# Nanobody variants against a bAvd-like protein

The target is a bAvd-like domain-containing protein from the candidate bacterial phyla, and the sequence may cover just one of its domains.

Target sequence: MDHNSISLIPKAYELHKNLYQVLKTFPKGDKYNLGNEIKLNSINLLELFLEAESTPKEWKMPLLNKANVKLSMLKLFIRLANDLGIIDQKTMINIQEQLQEVGRMLGGWIKFLTKT

Starting nanobody (VHH): QVQLVESGGGLVQAGGSLTLSCVASGRTFSIYAIGWFRQAPGKEREFVAAILWRVGVTNYADSVKGRFTISRDDAKNTVYLQMNSLKPEETAVYYCAAQVRPGRGLSDSEYDYWGQGTQVTVSS

Here is the predicted structure of the unmutated complex.
Amino acid sequence: MDHNSISLIPKAYELHKNLYQVLKTFPKGDKYNLGNEIKLNSINLLELFLEAESTPKEWKMPLLNKANVKLSMLKLFIRLANDLGIIDQKTMINIQEQLQEVGRMLGGWIKFLTKT
Amino acid sequence: QVQLVESGGGLVQAGGSLTLSCVASGRTFSIYAIGWFRQAPGKEREFVAAILWRVGVTNYADSVKGRFTISRDDAKNTVYLQMNSLKPEETAVYYCAAQVRPGRGLSDSEYDYWGQGTQVTVSS
Repeated sequence: MDHNSISLIPKAYELHKNLYQVLKTFPKGDKYNLGNEIKLNSINLLELFLEAESTPKEWKMPLLNKANVKLSMLKLFIRLANDLGIIDQKTMINIQEQLQEVGRMLGGWIKFLTKT
Repeated sequence: QVQLVESGGGLVQAGGSLTLSCVASGRTFSIYAIGWFRQAPGKEREFVAAILWRVGVTNYADSVKGRFTISRDDAKNTVYLQMNSLKPEETAVYYCAAQVRPGRGLSDSEYDYWGQGTQVTVSS
């Protein structure tokens, strides 16, 4: 088991669970547009972390770089959801805090791989 | 069983471009990754580029980064290698290869199925 993934994958799972619950509250039109983009990016992020955990070193960095892009997309879409009035500011801040925590862990994993 | 057929090789002048294709057939649902390798006369076969089939994540040998691009077309079960700014020393037979087992690295010994190869000749 890769020590850098031990806390990251559970945190990404909790993020996905929180997003799933928040998306239930989206209006129907937004659920199947912006909501779907949020859902897909969250699923892709989790998949990339799981793949990076189980693959040899040579593949980890490319996978984690793609995960960083997906995380950035999520941050943007959550801000957009608040800007459009789909989620309130408290909900947006709660999700952004989870995204920042995941981002710090992802950044730490990337830094570890660049030193070794 | 997976079968791989390369195409698109040929003669090109230094600085030129060429696109190679690798068409997969058979049990393509089992493919984990597709890689490109090359072998010049008298040299060992060397890694060029690879793509993870499912997630589309790519990896490149340092010598080709920024000049070569690997991509896939899922509908056609085809992987492409776009080669730009070609150098004479890149003259070689280019092979595509498939991994059908997850968790493997980039060395040629980790690939299960191989194409017949396509010749690329870069003239100075």

Numbering runs sequentially along each chain, not by an antibody scheme. The target's site spans helical residues I43, N44, E47, L48, L50, E51, S54, P62, L63 and K66, and loop residues T55, P56 and W59.

Every structure and binding outcome here comes from a prediction model, not from measurement. All changes are in the nanobody, and each variant is built on and compared with the baseline, the best design so far.

## L52->Y and V57->N

For predicted binding, L52->Y with V57->N is very harmful. In the baseline's CDR2, L52 rests against target W59 and L63, and V57 against W59, P62, L63 and K66. The variant has no reliable placement. A bulky ring and a polar amide may fit this largely nonpolar patch poorly.

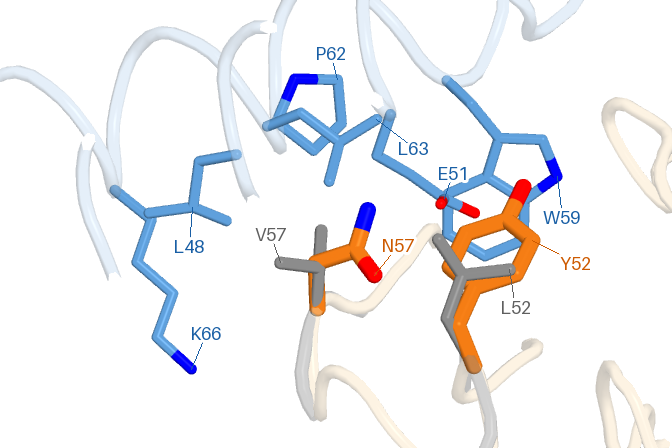
V57->N and L52->Y on the baseline pose near target W59, P62 and L63, with old side chains gray, new ones orange and target residues blue. Dashes in these pictures mark polar contacts in a single prediction; some don't hold up in repeat predictions, and the text doesn't count them.

## G103->S and G105->D

The way I read the prediction, G103->S with G105->D is a large loss for binding. Both CDR3 glycines graze the target, G103 at S54 and P56, G105 at P56 and W59. The model cannot dock the variant convincingly, perhaps because side chains restrict backbone shapes that glycine allows.

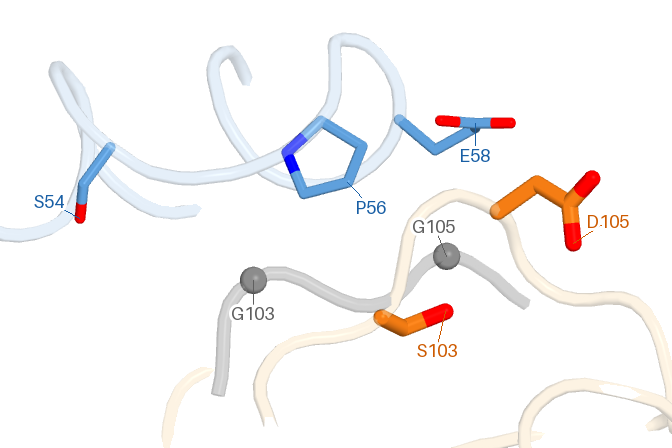
G103->S and G105->D on the baseline pose, near target S54, P56 and E58.

## L52->F and R104->F

Carrying L52->F and R104->F, the modelled complex appears far less stable than the baseline. L52 lies against target W59 and L63, while CDR3's R104 skims P56 and W59. No dependable pose emerges, so offering aromatic rings to the target's tryptophan is not enough here.

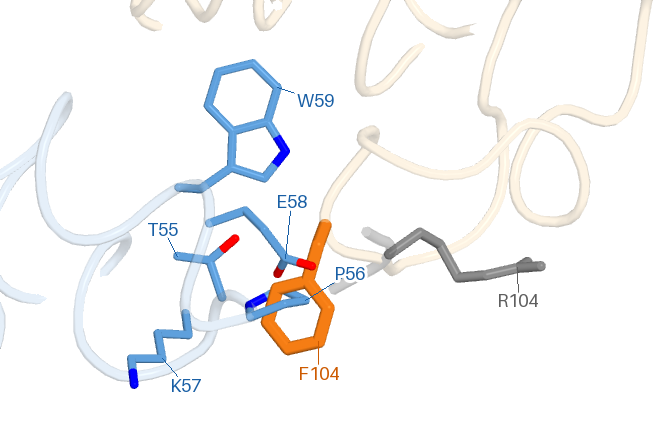
R104->F on the baseline pose, beside target P56, E58 and W59.

## V55->K, G56->E and G105->F

For computed binding, V55->K, G56->E and G105->F are strongly detrimental. CDR2's V55 contacts target E47 and L48 and makes a backbone hydrogen bond to K66, while both glycines touch only lightly. The new charges look complementary to target E47 and K66, yet the variant's position is uncertain. Added bulk may outweigh any attraction.

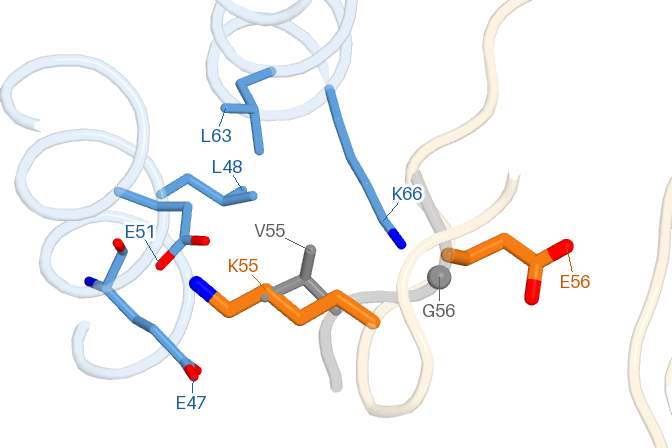
V55->K and G56->E on the baseline pose, near target E47, L48 and K66.

## Y32->R, L52->R and P102->V

As I see it, Y32->R, L52->R and P102->V bring a large gain in predicted binding. CDR1's Y32 packs against and hydrogen-bonds to target E51, whereas R32 has no lasting contact. R52 instead forms a salt bridge to E51 and keeps leucine's contact with W59, though not L63. Arginine plausibly suits this spot by combining a nonpolar stem with a positive tip.

In CDR3, V102 brushes target S54, where proline had no steady partner, and G103 gains a backbone-to-backbone hydrogen bond with S54. One possible cost is that binder E110 approaches the like-charged target E58. No single change can claim the gain, and all three enter the baseline.

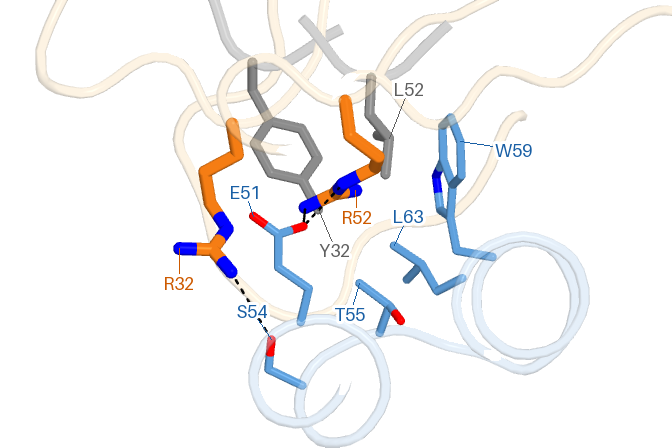
L52->R and Y32->R, with target E51, S54, W59 and L63.

## V57->A, T58->I and G105->E

With V57->A, T58->I and G105->E, the predicted complex looks much less stable than the baseline. Binder V57 contacts target W59, P62, L63 and K66, while T58 and G105 touch only lightly. No trustworthy pose results. Alanine may underfill the patch, and E105 could repel target E58.

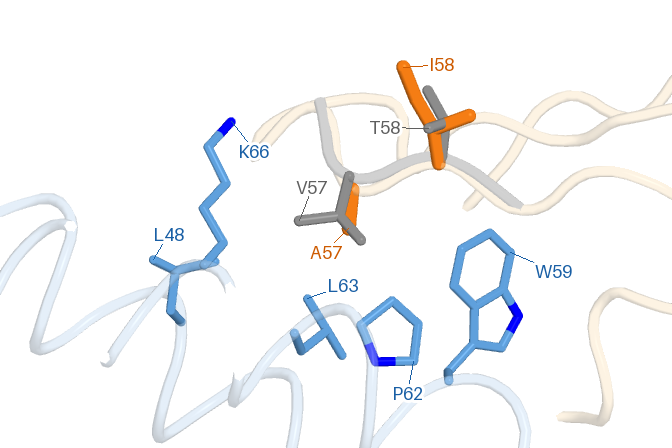
V57->A and T58->I on the baseline pose, near target W59, P62, L63 and K66.

## V100->L and G105->R

V100->L with G105->R is predicted to harm binding severely. CDR3's V100 has no steady target partner, and G105 skims target P56, E58 and W59. Arginine might pair with E58, but the model finds no credible arrangement. Room at 105 may matter more than charge.

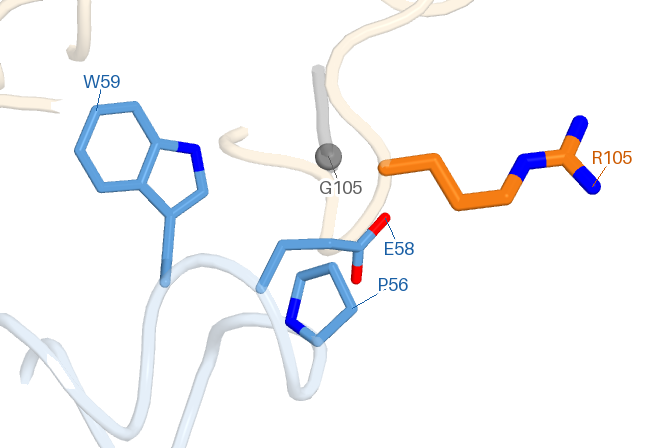
G105->R on the baseline pose, beside target P56, E58 and W59.

## V100->L, V102->F and G105->S

I read V100->L, V102->F and G105->S as a major loss for modelled binding. These CDR3 positions have little direct contact, with V102 grazing target S54 and G105 the loop at P56. The enlarged variant has no clear docking position, which those faint contacts do not explain.

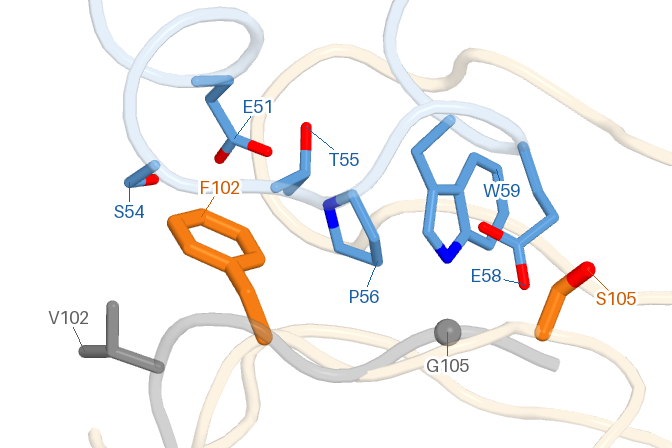
G105->S and V102->F on the baseline pose, near target S54, P56 and W59.

## R32->G, V57->T and V102->I

Bearing R32->G, V57->T and V102->I, the computed complex appears far less stable than the baseline. Of the original residues, only V57 packs substantially, against target W59, P62, L63 and K66. The new pose is unreliable. Threonine keeps valine's shape, but its hydroxyl may be costly to bury.

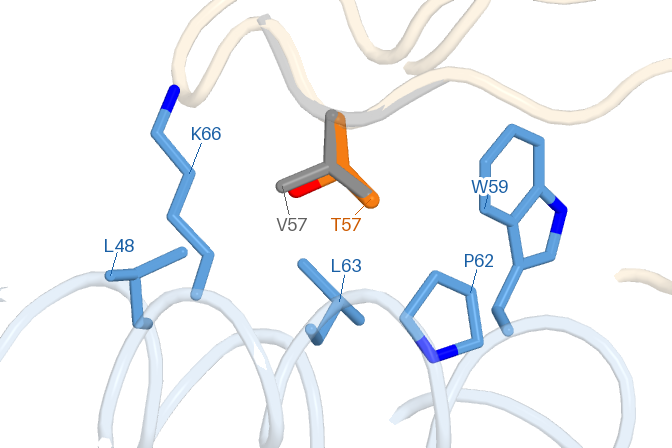
V57->T on the baseline pose, near target P62, L63 and K66.

## R32->L, R52->T and G105->E

For expected binding, R32->L, R52->T and G105->E are very damaging. Baseline R52 bridges to target E51 and leans on W59, and the variant cannot be placed with confidence. Threonine cannot make that salt bridge, and the set removes two positive charges while adding a negative one near an acidic surface.

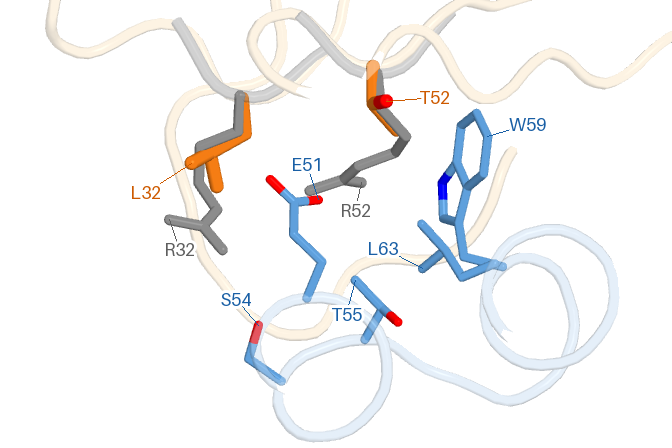
R52->T and R32->L on the baseline pose, near target E51 and W59.

## Q99->G and G103->A

To my eye, Q99->G with G103->A is a steep loss in predicted binding. In CDR3, Q99 grazes target W59 and G103 hydrogen-bonds to the backbone of target S54. The model settles on no pose. Alanine retains the bonding atoms, but its methyl could disfavor the backbone shape needed.

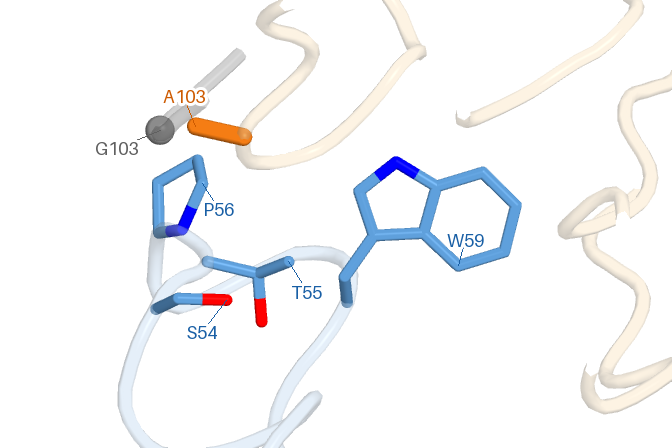
G103->A on the baseline pose, beside target S54, T55 and P56.

## R32->Q, T58->R and G105->A

Carrying R32->Q, T58->R and G105->A, the modelled complex seems much less stable than the baseline. R32 has no lasting contact, T58 brushes target W59 and P62, and G105 skims P56, E58 and W59. The variant docks unconvincingly. Even alanine may be too much at 105, though the other changes cloud that inference.

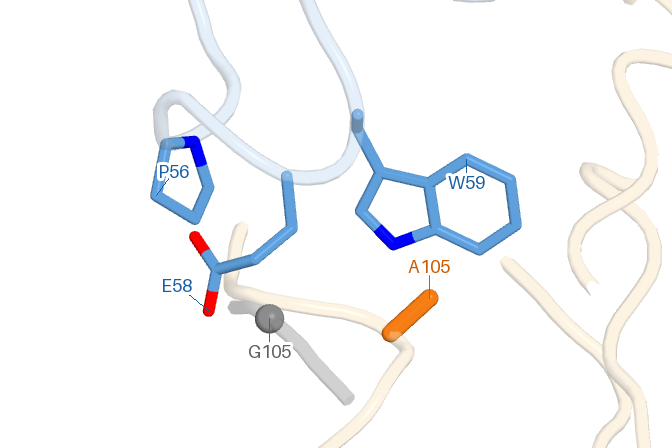
G105->A on the baseline pose, near target P56, E58 and W59.

## V102->A and L106->F

For predicted binding, V102->A with L106->F is highly unfavorable. V102 lightly touches target S54, while CDR3's L106 nestles against target E58 and W59. With no reliable new pose, I can only suspect that a rigid ring fits less well than leucine, or that alanine leaves a gap.

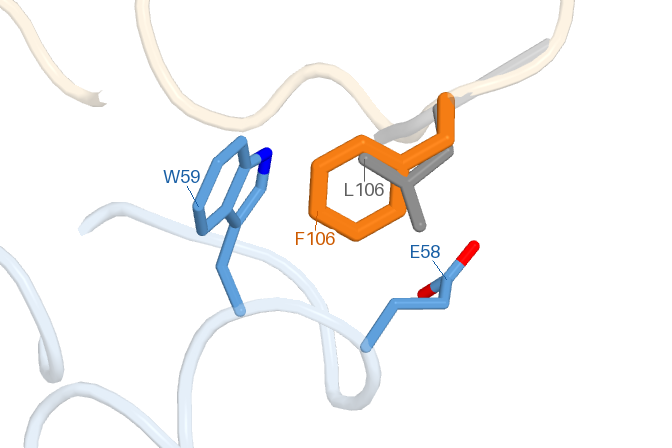
L106->F on the baseline pose, beside target E58 and W59.

## G105->D and L106->V

The way I see it, G105->D with L106->V is a large loss for computed binding. Both baseline residues meet target E58 and W59, L106 more firmly, and the variant's placement is doubtful. Aspartate may repel E58, while the shorter valine may not reach W59.

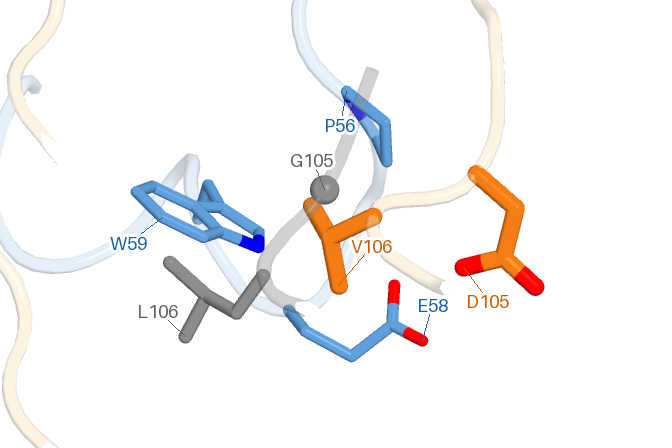
L106->V and G105->D, with target P56, E58 and W59.

## A50->Y, V102->I and R104->G

With A50->Y, V102->I and R104->G, the predicted complex appears far less stable than the baseline. CDR2's small A50 sits against target W59, while V102 grazes S54 and R104 grazes P56 and W59. No convincing pose forms. Tyrosine could crowd the tryptophan, and glycine could loosen CDR3.

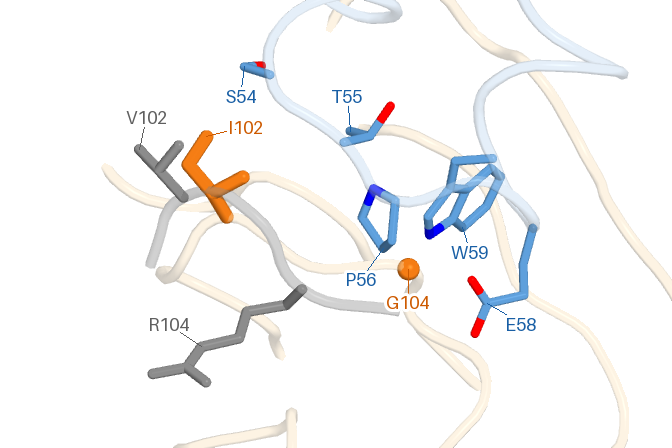
V102->I and R104->G on the baseline pose, near target S54, P56 and W59.

## A33->V and A50->V

For modelled binding, A33->V with A50->V is beneficial. CDR1's A33 grazes target W59, whereas V33 grazes E51. V50 loses alanine's contact with W59, so neither valine explains the gain directly.

The pose shifts, however. Framework F47 now meets target W59, and binder R52 leaves W59 to lie against E51 and hydrogen-bond to T55. Binder V55 loses contact with E51, and V57 with W59. I infer that the added bulk reseats the nanobody more favorably. Both changes join the baseline.

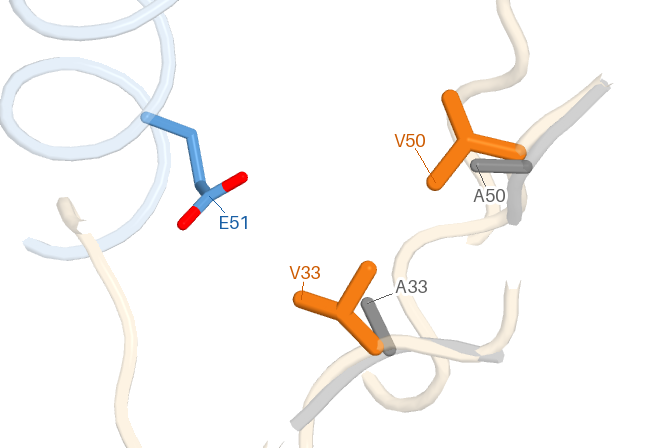
A33->V and A50->V near target E51, with the old binder laid onto the new pose.

## G56->E, T58->F and R104->K

I take G56->E, T58->F and R104->K to be a heavy loss for predicted binding. The originals only brush the target: G56 at K66, T58 at P62, and R104 at E51 and S54. The variant has no dependable pose, and these light contacts do not reveal why.

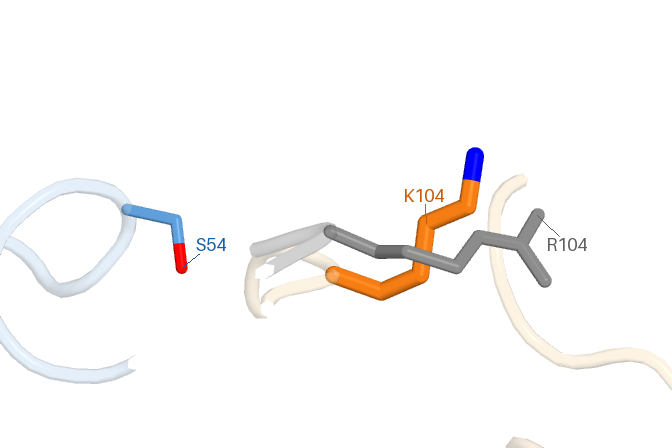
R104->K on the baseline pose, beside target S54.

## V57->Y and N59->V

Carrying V57->Y and N59->V, the computed complex looks much less stable than the baseline. V57 fits against target P62, L63 and K66, while CDR2's N59 rests on target W59 and hydrogen-bonds to its backbone. The variant's pose is uncertain. Valine's side chain cannot make that bond, and tyrosine may overfill the neighboring patch.

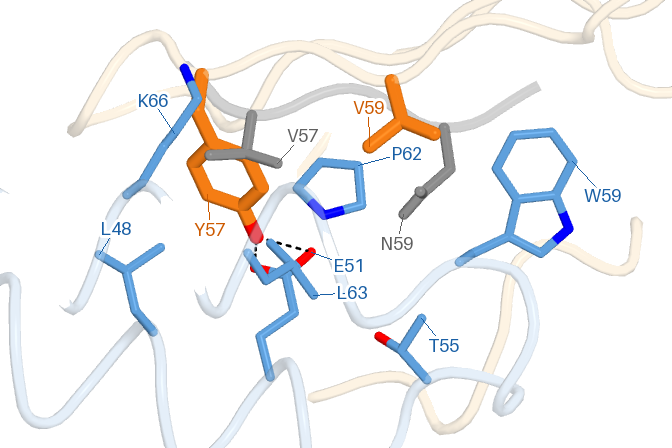
V57->Y and N59->V, with target W59, P62, L63 and K66.

## The resulting design

The best design carries Y32->R, A33->V, A50->V, L52->R and P102->V. It has a confidently modelled interface and is predicted to bind far better than the start.

Final sequence: QVQLVESGGGLVQAGGSLTLSCVASGRTFSIRVIGWFRQAPGKEREFVAVIRWRVGVTNYADSVKGRFTISRDDAKNTVYLQMNSLKPEETAVYYCAAQVRVGRGLSDSEYDYWGQGTQVTVSS

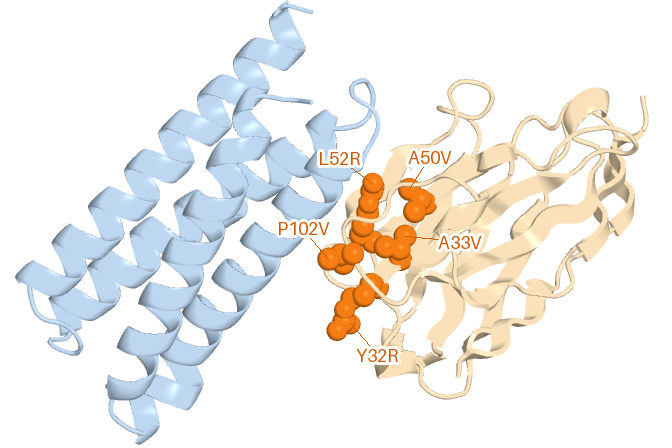
The whole final complex, with the target pale blue, the binder pale orange and side chains that differ from the start as orange spheres.

## What this target wants from a binder

The predictions favor arginines facing the target's acidic helix. Binder R52 forms a salt bridge with E51, hydrogen-bonds to T55 and contacts L63, while R54 pairs with E47 and lies against N44.

They also favor compact nonpolar side chains along the helices. Binder V55 meets target N44 and L48 and makes a backbone hydrogen bond to K66. V57 covers P62, L63 and K66, and V102 covers E47, L50 and E51. Target W59 is surrounded by binder F47, L106 and N59, whose amide suits bonding to the target backbone. Valines at binder 33 and 50 appear to help indirectly.

In CDR3, the predictions favor glycine at 103 and 105, whose backbones hydrogen-bond to target E51 and S54, respectively. They argue against side chains at either position, aromatics or threonine at 52, and replacing V57 or L106. Because every variant combines changes, these cautions are inferences rather than isolated effects.